# Exploring a nanobody interface with Toxin PIN

The target is Toxin PIN from Leptospira.

Target sequence: MKFFIDAQLPRSLVELFKKKKIEALHVEDLPNGNKTSDSEIVKYCDSNQYILVTKDFDFLDSFLLRKNPARLLIITTGNIKNRELLMLFDQFLSIIVEEFNHENWIEISNEGLIIHSDK

Starting nanobody, numbered sequentially rather than by an antibody scheme: QVQLQESGGGLVQPGSSLRLSCAASGFTPDFRFAAWVRQAPGKGPEWVSSIHLFTGVTWYATSVKGRFSISRDNPSKTLYLQMNSLRPEDSAVYYCARSNNIFLNGYYEYRGQGTQVTVSS

Here is the predicted structure of the unmutated complex.
Amino acid sequence: MKFFIDAQLPRSLVELFKKKKIEALHVEDLPNGNKTSDSEIVKYCDSNQYILVTKDFDFLDSFLLRKNPARLLIITTGNIKNRELLMLFDQFLSIIVEEFNHENWIEISNEGLIIHSDK
Amino acid sequence: QVQLQESGGGLVQPGSSLRLSCAASGFTPDFRFAAWVRQAPGKGPEWVSSIHLFTGVTWYATSVKGRFSISRDNPSKTLYLQMNSLRPEDSAVYYCARSNNIFLNGYYEYRGQGTQVTVSS
């Protein structure tokens, strides 16, 4: 299971995923880095079976309207410190990985972990 | 629908321990999480703890972390809350809940009738 981390999220998330033995890529690792277009990000994720991790509601809109990206982890906490974001991922990542075996849309919010299901 | 019944509450002195139980009966969908929520008189609900029913991973509110322990027994569909080092501010009606999400605001659709815990100095 592979995660693609968008530009608005810290590269240190890649290190946290690695410590938990989960594959992750940050957009900075692509040739155009943080200038990679949204459509290019979505195509890369879906072609390579990455779960897109983002704060950007444009990706949520695209997921809801066009079913791409195919799998989305959306962060709706607002502007929190990187340390606080890393603590949320440290706490929830194992559950998130388990649920993405059966789900396509998960949200980390100030209210908690929300697993969106069509069922 | 699922029916949840809490038990094990009572009147205790500060520093005491209590163990709450929650039995699930009726039609029991495959919920992802169980939770304990408490509500003191004149206050809104307060999330206390959650557990992922499949993996057993647990979460706690900071006010109870280190003192309370959530557990479950999947064959019996029973949820537990071990409460140690009880304080007067832990006095509340305690509710168990089932959900497919973790709600830190304490509002859960599927919860029981509650059990009263009173810690009196």
């Amino acid at each position: 299971m592979k995660f693609f981390i968008d530009a608005q999220l810290p590269r240190s998330l890649v290190e946290l995923f690695k410590k938990k033995k989960i594959e992750a890529l940050h957009v900075e690792d692509l040739p155009n880095g943080n200038k990679t277009s949204d459509s290019e990000i979505v195509k890369y994720c879906d072609s390579n079976q990455y779960i897109l991790v983002t704060k950007d509601f444009d990706f949520l809109d695209s997921f809801l309207l066009r079913k791409n990206p195919a799998r989305l982890l959306i962060i709706t906490t607002g502007n929190i410190k990187n340390r606080e974001l890393l603590m949320l991922f440290d706490q929830f990542l194992s559950i998130i990985v388990e649920e993405f075996n059966h789900e396509n849309w998960i949200e980390i919010s100030n209210e908690g972990l929300i697993i969106h299901s069509d069922k | 629908q699922v029916q949840l019944q809490e038990s094990g509450g009572g009147l205790v002195q500060p520093g005491s321990s209590l163990r709450l139980s929650c039995a699930a009966s009726g039609f029991t969908p495959d919920f992802r999480f169980a939770a304990w929520v408490r509500q003191a008189p004149g206050k809104g609900p307060e999330w206390v703890s959650s557990i992922h029913l499949f993996t057993g991973v647990t979460w706690y509110a900071t006010s109870v972390k280190g003192r309370f322990s959530i557990s479950r027994d999947n064959p019996s569909k029973t949820l537990y809350l071990q409460m140690n080092s009880l304080r007067p501010e832990d006095s509340a009606v305690y509710y168990c809940a089932r959900s497919n999400n973790i709600f830190l605001n304490g509002y859960y659709e599927y919860r029981g009738q509650g059990t009263q815990v009173t810690v009196s100095s």

All structures and outcomes here are computed predictions, unverified by measurement.

## H52N

Binder H52, in CDR2, rests against target I95 and hydrogen-bonds to target E99. Might the H52N variant be expected to bind more poorly?

Yes, poorer binding is expected, so the starting design remains the reference, the best so far. No reliable pose emerges, but asparagine may be too small to replace the ring.

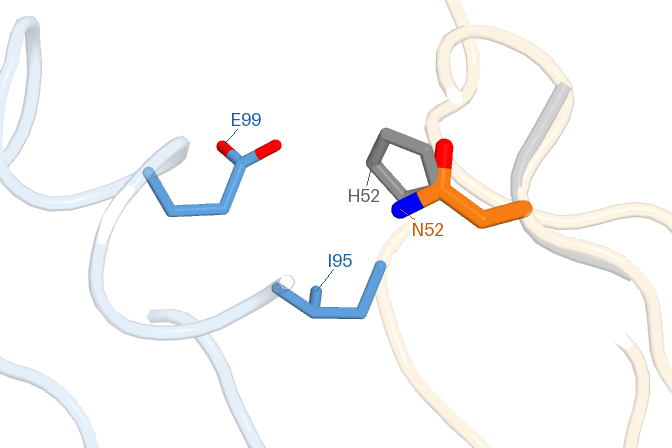
H52N is overlaid on the earlier pose near target I95 and E99, with the old side chain gray, the new orange and target residues blue. Dashes in these pictures mark polar contacts in a single prediction; the description keeps to bonds found in a majority of the models.

## F33K

In CDR1, binder F33 lies against target I95 and I115. Does the F33K variant gain or lose affinity?

It loses predicted affinity. Its placement is uncertain, though a charged lysine probably suits those two nonpolar side chains badly.

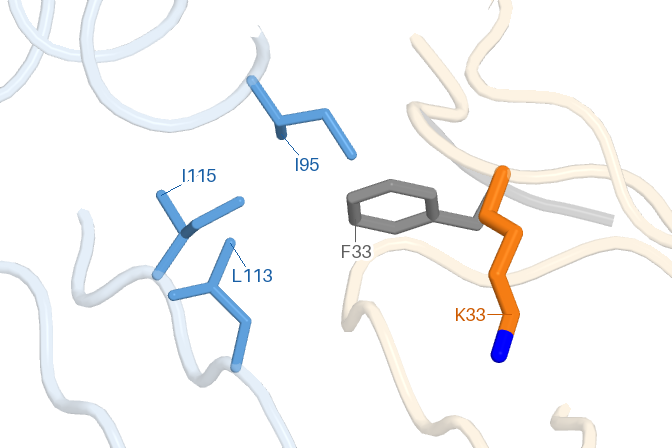
F33K is shown with target I95, L113 and I115.

## F103V and L104V

In the binder's CDR3, F103 grazes target E111, while L104 pairs backbones with that glutamate and touches target G112. Are two valines tolerated without loss of affinity?

No, predicted affinity falls. With no dependable structure and two simultaneous swaps, neither can be singled out.

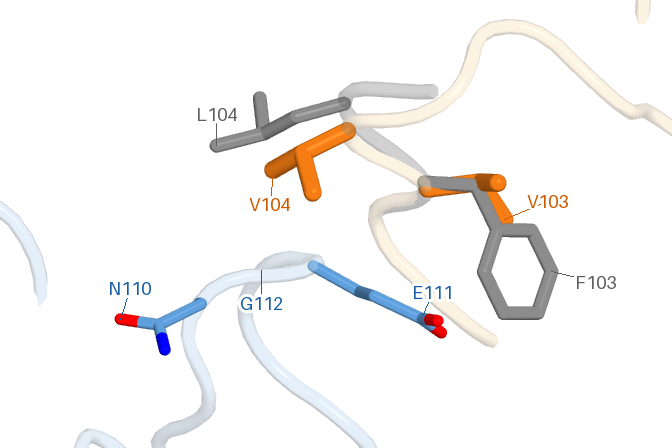
F103V and L104V are overlaid on the earlier pose beside target N110, E111 and G112.

## N100I

Binder N100, in CDR3, only brushes target I115. With N100I, would the binder hold on more firmly?

No, less firmly, the model predicts. It settles on no clear pose, leaving the cause unknown.

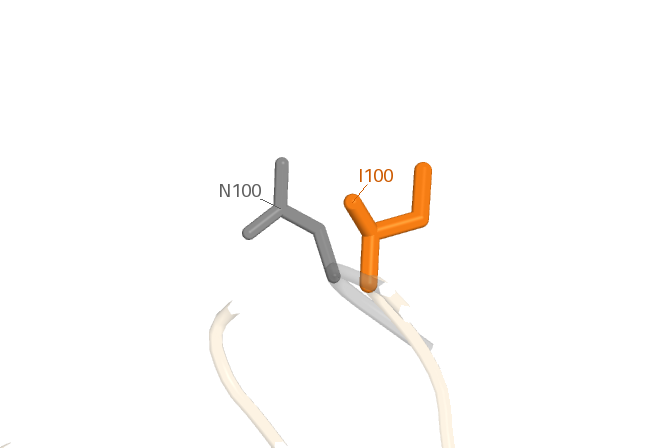
N100I appears with no target residue near enough to draw.

## N100R and I102F

Binder N100 skims target I115, and binder I102 shares a backbone hydrogen bond with target L113. Might N100R with I102F be expected to bind more poorly?

No, predicted binding is far better, and this variant becomes the reference. Binder R100 forms a salt bridge with target E103, hydrogen-bonds to the backbone of target I115 and H116, and lies against target I115 and S117. Binder F102 keeps the backbone bond and adds packing with target F92.

Both swaps plausibly contribute, apparently outweighing two side effects: binder D30 now sits near the like-charged target E103, and binder L104 leaves target G112.

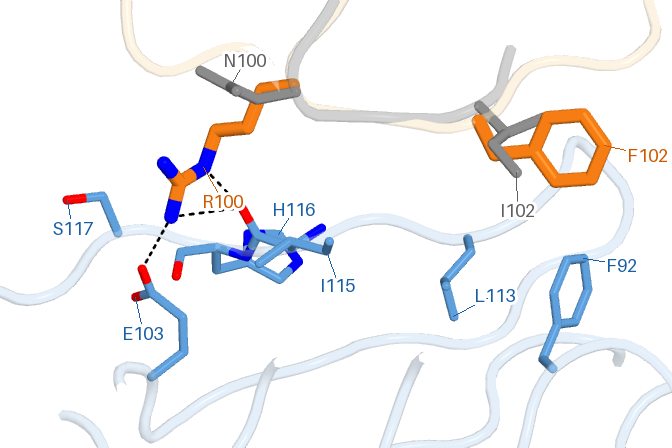
N100R and I102F are shown with target F92, E103, L113 and I115 to S117.

## R100E

Binder R100 engages target E103 and the stretch from I115 to S117. Does reversing its charge with R100E gain or lose affinity?

It loses a great deal of predicted affinity. Glutamate scarcely reaches target I115 and is probably repelled by target E103. A new hydrogen bond from binder W59 to the backbone of target Q91 does not compensate.

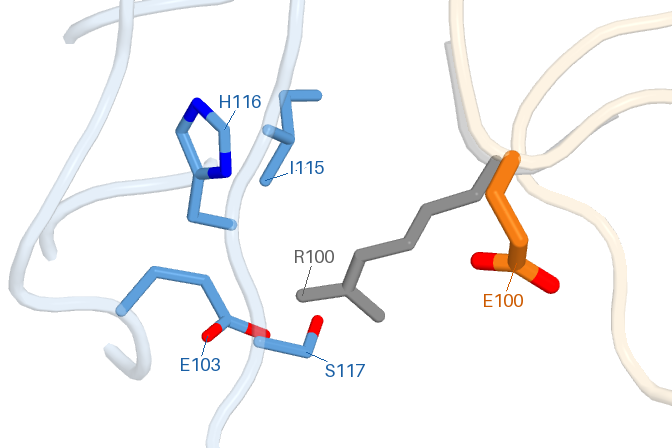
R100E is shown with target E103 and I115 to S117.

## R100Y

Binder R100 combines its salt bridge with hydrogen bonds to the target backbone. Is R100Y tolerated without loss of affinity?

No, computed affinity drops sharply, and no convincing pose remains. A neutral, rigid ring presumably cannot reproduce arginine's network.

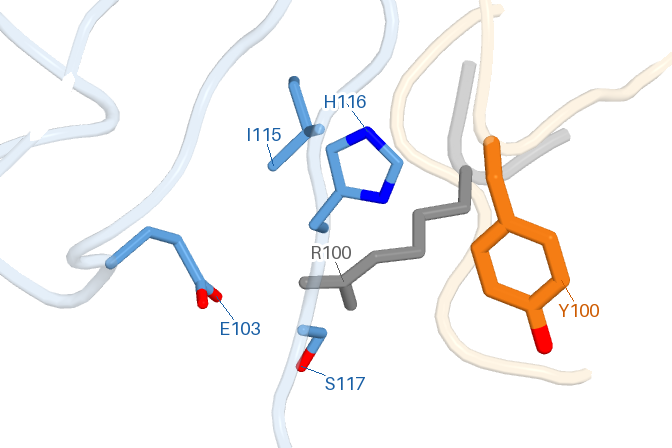
R100Y appears beside target E103 and I115 to S117.

## F33L

Binder F33 contacts target I95 and I115. With the still nonpolar F33L, would the binder hold on more firmly?

No, its predicted grip is far weaker. The pose is unresolved, but together with F33K this suggests that the ring's size or shape matters beyond hydrophobicity.

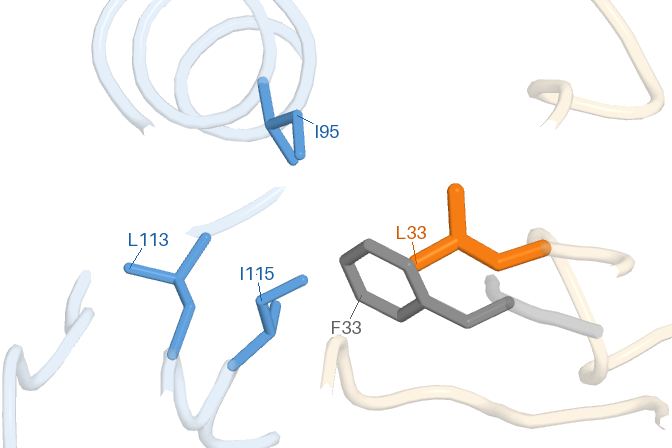
F33L is shown with target I95, L113 and I115.

## V57T and N101D

Binder V57, in CDR2, touches target I95. Binder N101, in CDR3, rests on target I114 and hydrogen-bonds to the backbone of target I115. Might V57T with N101D be expected to bind more poorly?

Yes, much poorer binding is expected, with no trustworthy pose. Added polarity beside an isoleucine or added negative charge near an acidic surface could be responsible.

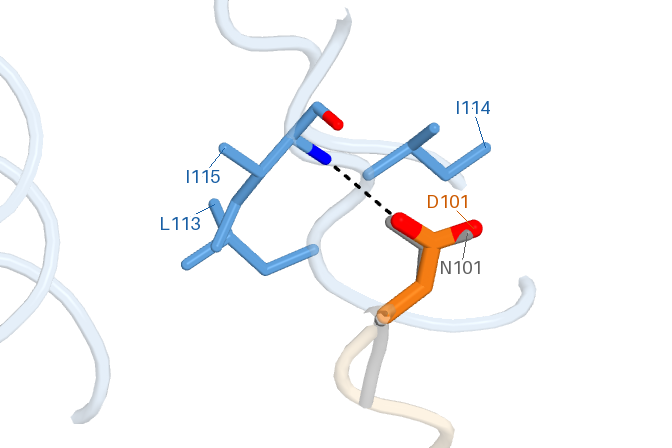
N101D is shown with target L113, I114 and I115.

## H52Y

Binder H52 meets target I95 and hydrogen-bonds to target E99. Does H52Y gain or lose affinity?

It gains predicted affinity and becomes the reference. Tyrosine keeps both interactions and adds packing against target E98 and E99, although binder T55 loses touch with target E98. The larger ring likely covers the helix more fully.

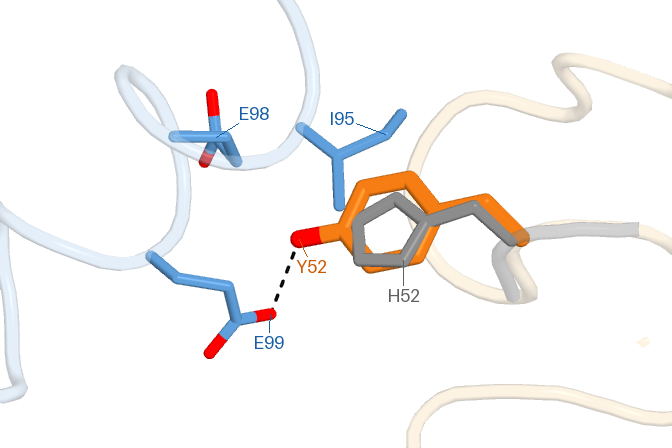
H52Y is shown with target I95, E98 and E99.

## R100E alongside Y52

In this reference, binder R100 still engages target E103 and I115 to S117. Is R100E now tolerated?

No, predicted affinity is lost again. Only a glancing contact with target I115 survives, and charge repulsion remains a likely contributor.

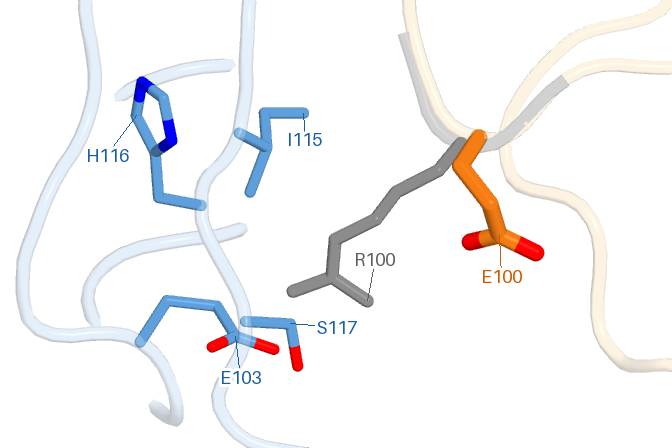
R100E appears near target E103 and I115 to S117.

## Y52R

Binder Y52 lies across target I95, E98 and E99. With Y52R, would the binder hold on more firmly?

No, far less firmly, according to the model, which cannot place it reliably. Positive charge seems a poor substitute for ring packing here, even beside two glutamates.

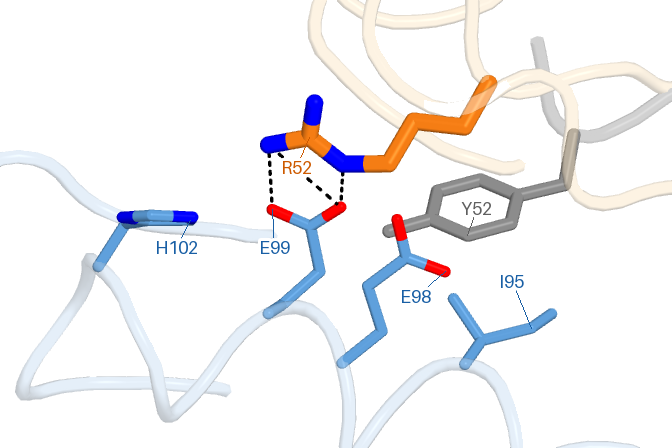
Y52R is shown with target I95, E98, E99 and H102.

## R32S and N101D

Binder R32, in CDR1, forms salt bridges with target E99 and E103 and packs against target E99 and I115. Binder N101 contacts target I114 and I115. Might R32S with N101D be expected to bind more poorly?

Yes, a large loss is expected. Serine offers only a hydrogen bond to target E99, while aspartate keeps asparagine's contacts. Both swaps make the binder more negative, probably a drawback on this acidic surface, but their effects cannot be separated.

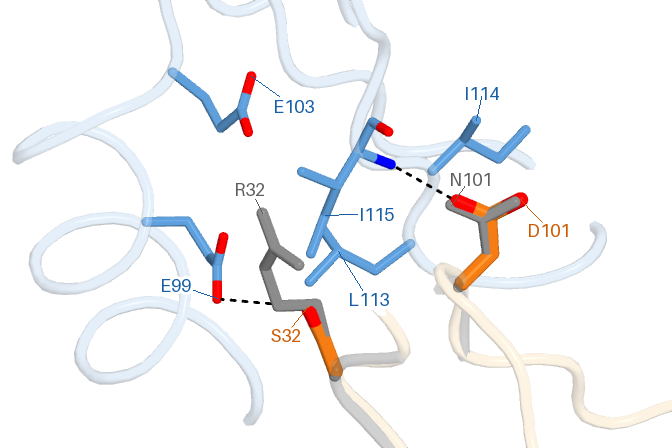
R32S and N101D are shown with target E99, E103 and L113 to I115.

## R100K

Binder R100 bonds to target E103 and the backbone of target I115 and H116. Does R100K, which preserves the charge, gain or lose affinity?

It loses heavily in predicted affinity. Lysine keeps the contacts with target I115 and hydrogen-bonds to target S117, but misses target E103 and H116. Arginine's broad, branched tip appears necessary to reach all these partners at once.

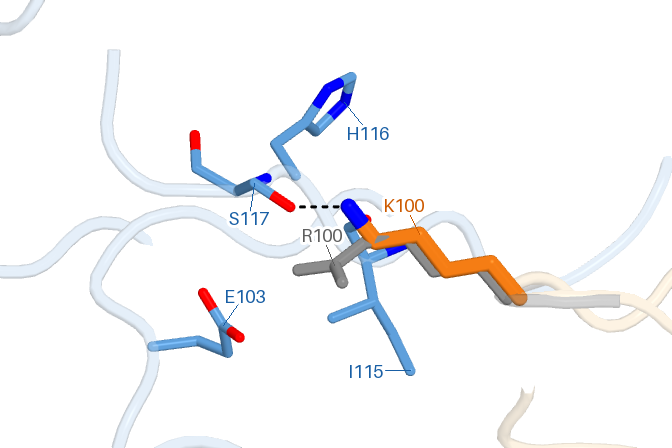
R100K is shown with target E103 and I115 to S117.

## L104W

Binder L104 makes just a backbone hydrogen bond with target E111. Is the bulkier L104W tolerated without loss of affinity?

Yes, predicted affinity even improves, making this the reference. Tryptophan retains the bond and settles against target Q91, F92 and E111, while binder F103 gains packing with target E111 and I114. The broader contact likely explains the gain.

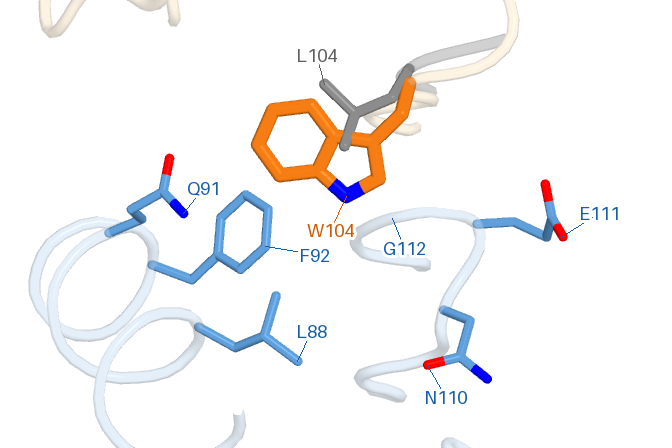
L104W appears among target residues including Q91, F92 and E111.

## R32Q

Binder R32 pairs with target E99 and E103 and touches target I115. With R32Q, would the binder hold on more firmly?

No, about as firmly as before in the model, so the reference stays. Glutamine keeps only the packing with target I115, suggesting that the salt bridges add little net benefit.

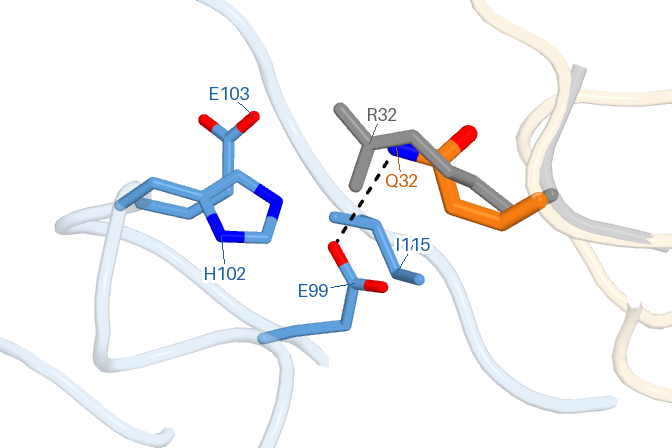
R32Q is shown with target E99, H102, E103 and I115.

## Y52Q

Binder Y52 covers target I95, E98 and E99, hydrogen-bonding to the last. Might Y52Q be expected to bind more poorly?

Yes, poorer binding is expected. Glutamine keeps the hydrogen bond but loses the packing, and binder R32 and F33 shift their contacts. This again points to the ring's value.

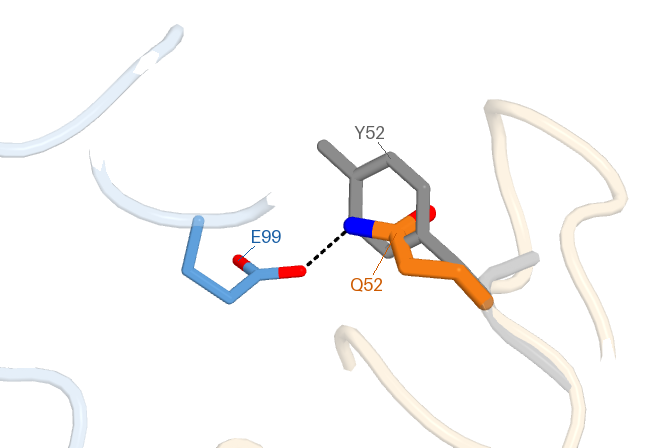
Y52Q is shown near target E99, with the old binder overlaid on the new pose.

## N101S

Binder N101 touches target I114 and bonds to the backbone of target I115. Is N101S tolerated?

Yes, predicted affinity is essentially unchanged, and the reference is kept. Serine makes both contacts, so a small, neutral polar residue seems sufficient.

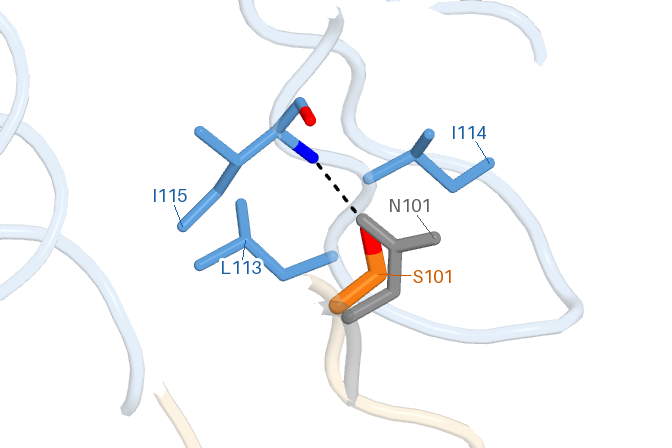
N101S is shown with target L113, I114 and I115.

## V57Y

Binder V57 leans on target I95. With V57Y, would the binder hold on more firmly?

No, similar binding is predicted, and the swap is not carried forward. Tyrosine still meets target I95, and binder F33 picks up contact with it too, but the extra bulk finds no new partner.

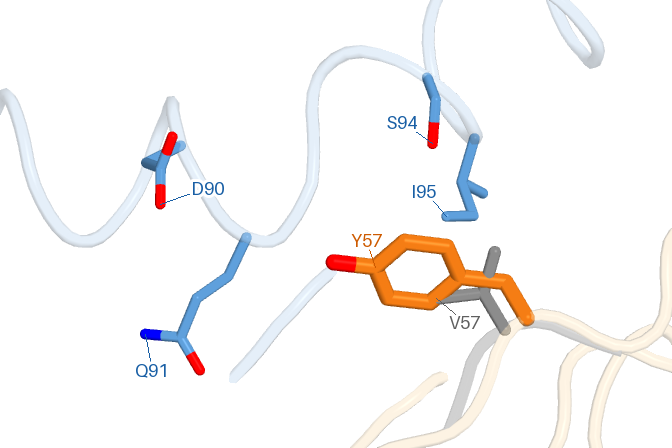
V57Y is shown with target D90, Q91, S94 and I95.

## What the predictions favor

The best design carries H52Y, N100R, I102F and L104W. It has a confidently modelled interface and is predicted to bind far better than the start.

Final sequence: QVQLQESGGGLVQPGSSLRLSCAASGFTPDFRFAAWVRQAPGKGPEWVSSIYLFTGVTWYATSVKGRFSISRDNPSKTLYLQMNSLRPEDSAVYYCARSRNFFWNGYYEYRGQGTQVTVSS

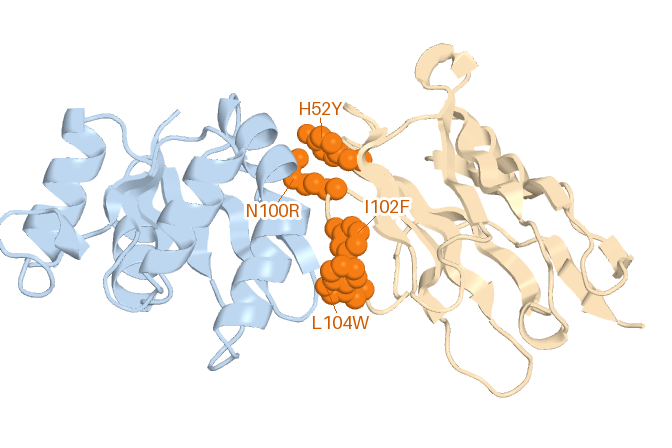
The final complex shows the target in pale blue, the binder in pale orange and the changed side chains as orange spheres.

The predictions favor a CDR3 that hydrogen-bonds along the target backbone between E111 and H116. On the binder, they favor arginine at 100, a small neutral polar residue at 101 and tryptophan at 104. Phenylalanines at 102 and 103 fit well, although neither position is tested alone. Against the target's helix and nearby strand, they favor aromatic rings: binder Y52 over target I95, E98 and E99, and binder F33 beside target I115.

Binder positions 32 and 57 look more forgiving, accepting glutamine and tyrosine respectively. The predictions argue against removing the binder's rings at 33 or 52, replacing its R100 even with lysine, or adding negative charge near this target's glutamates.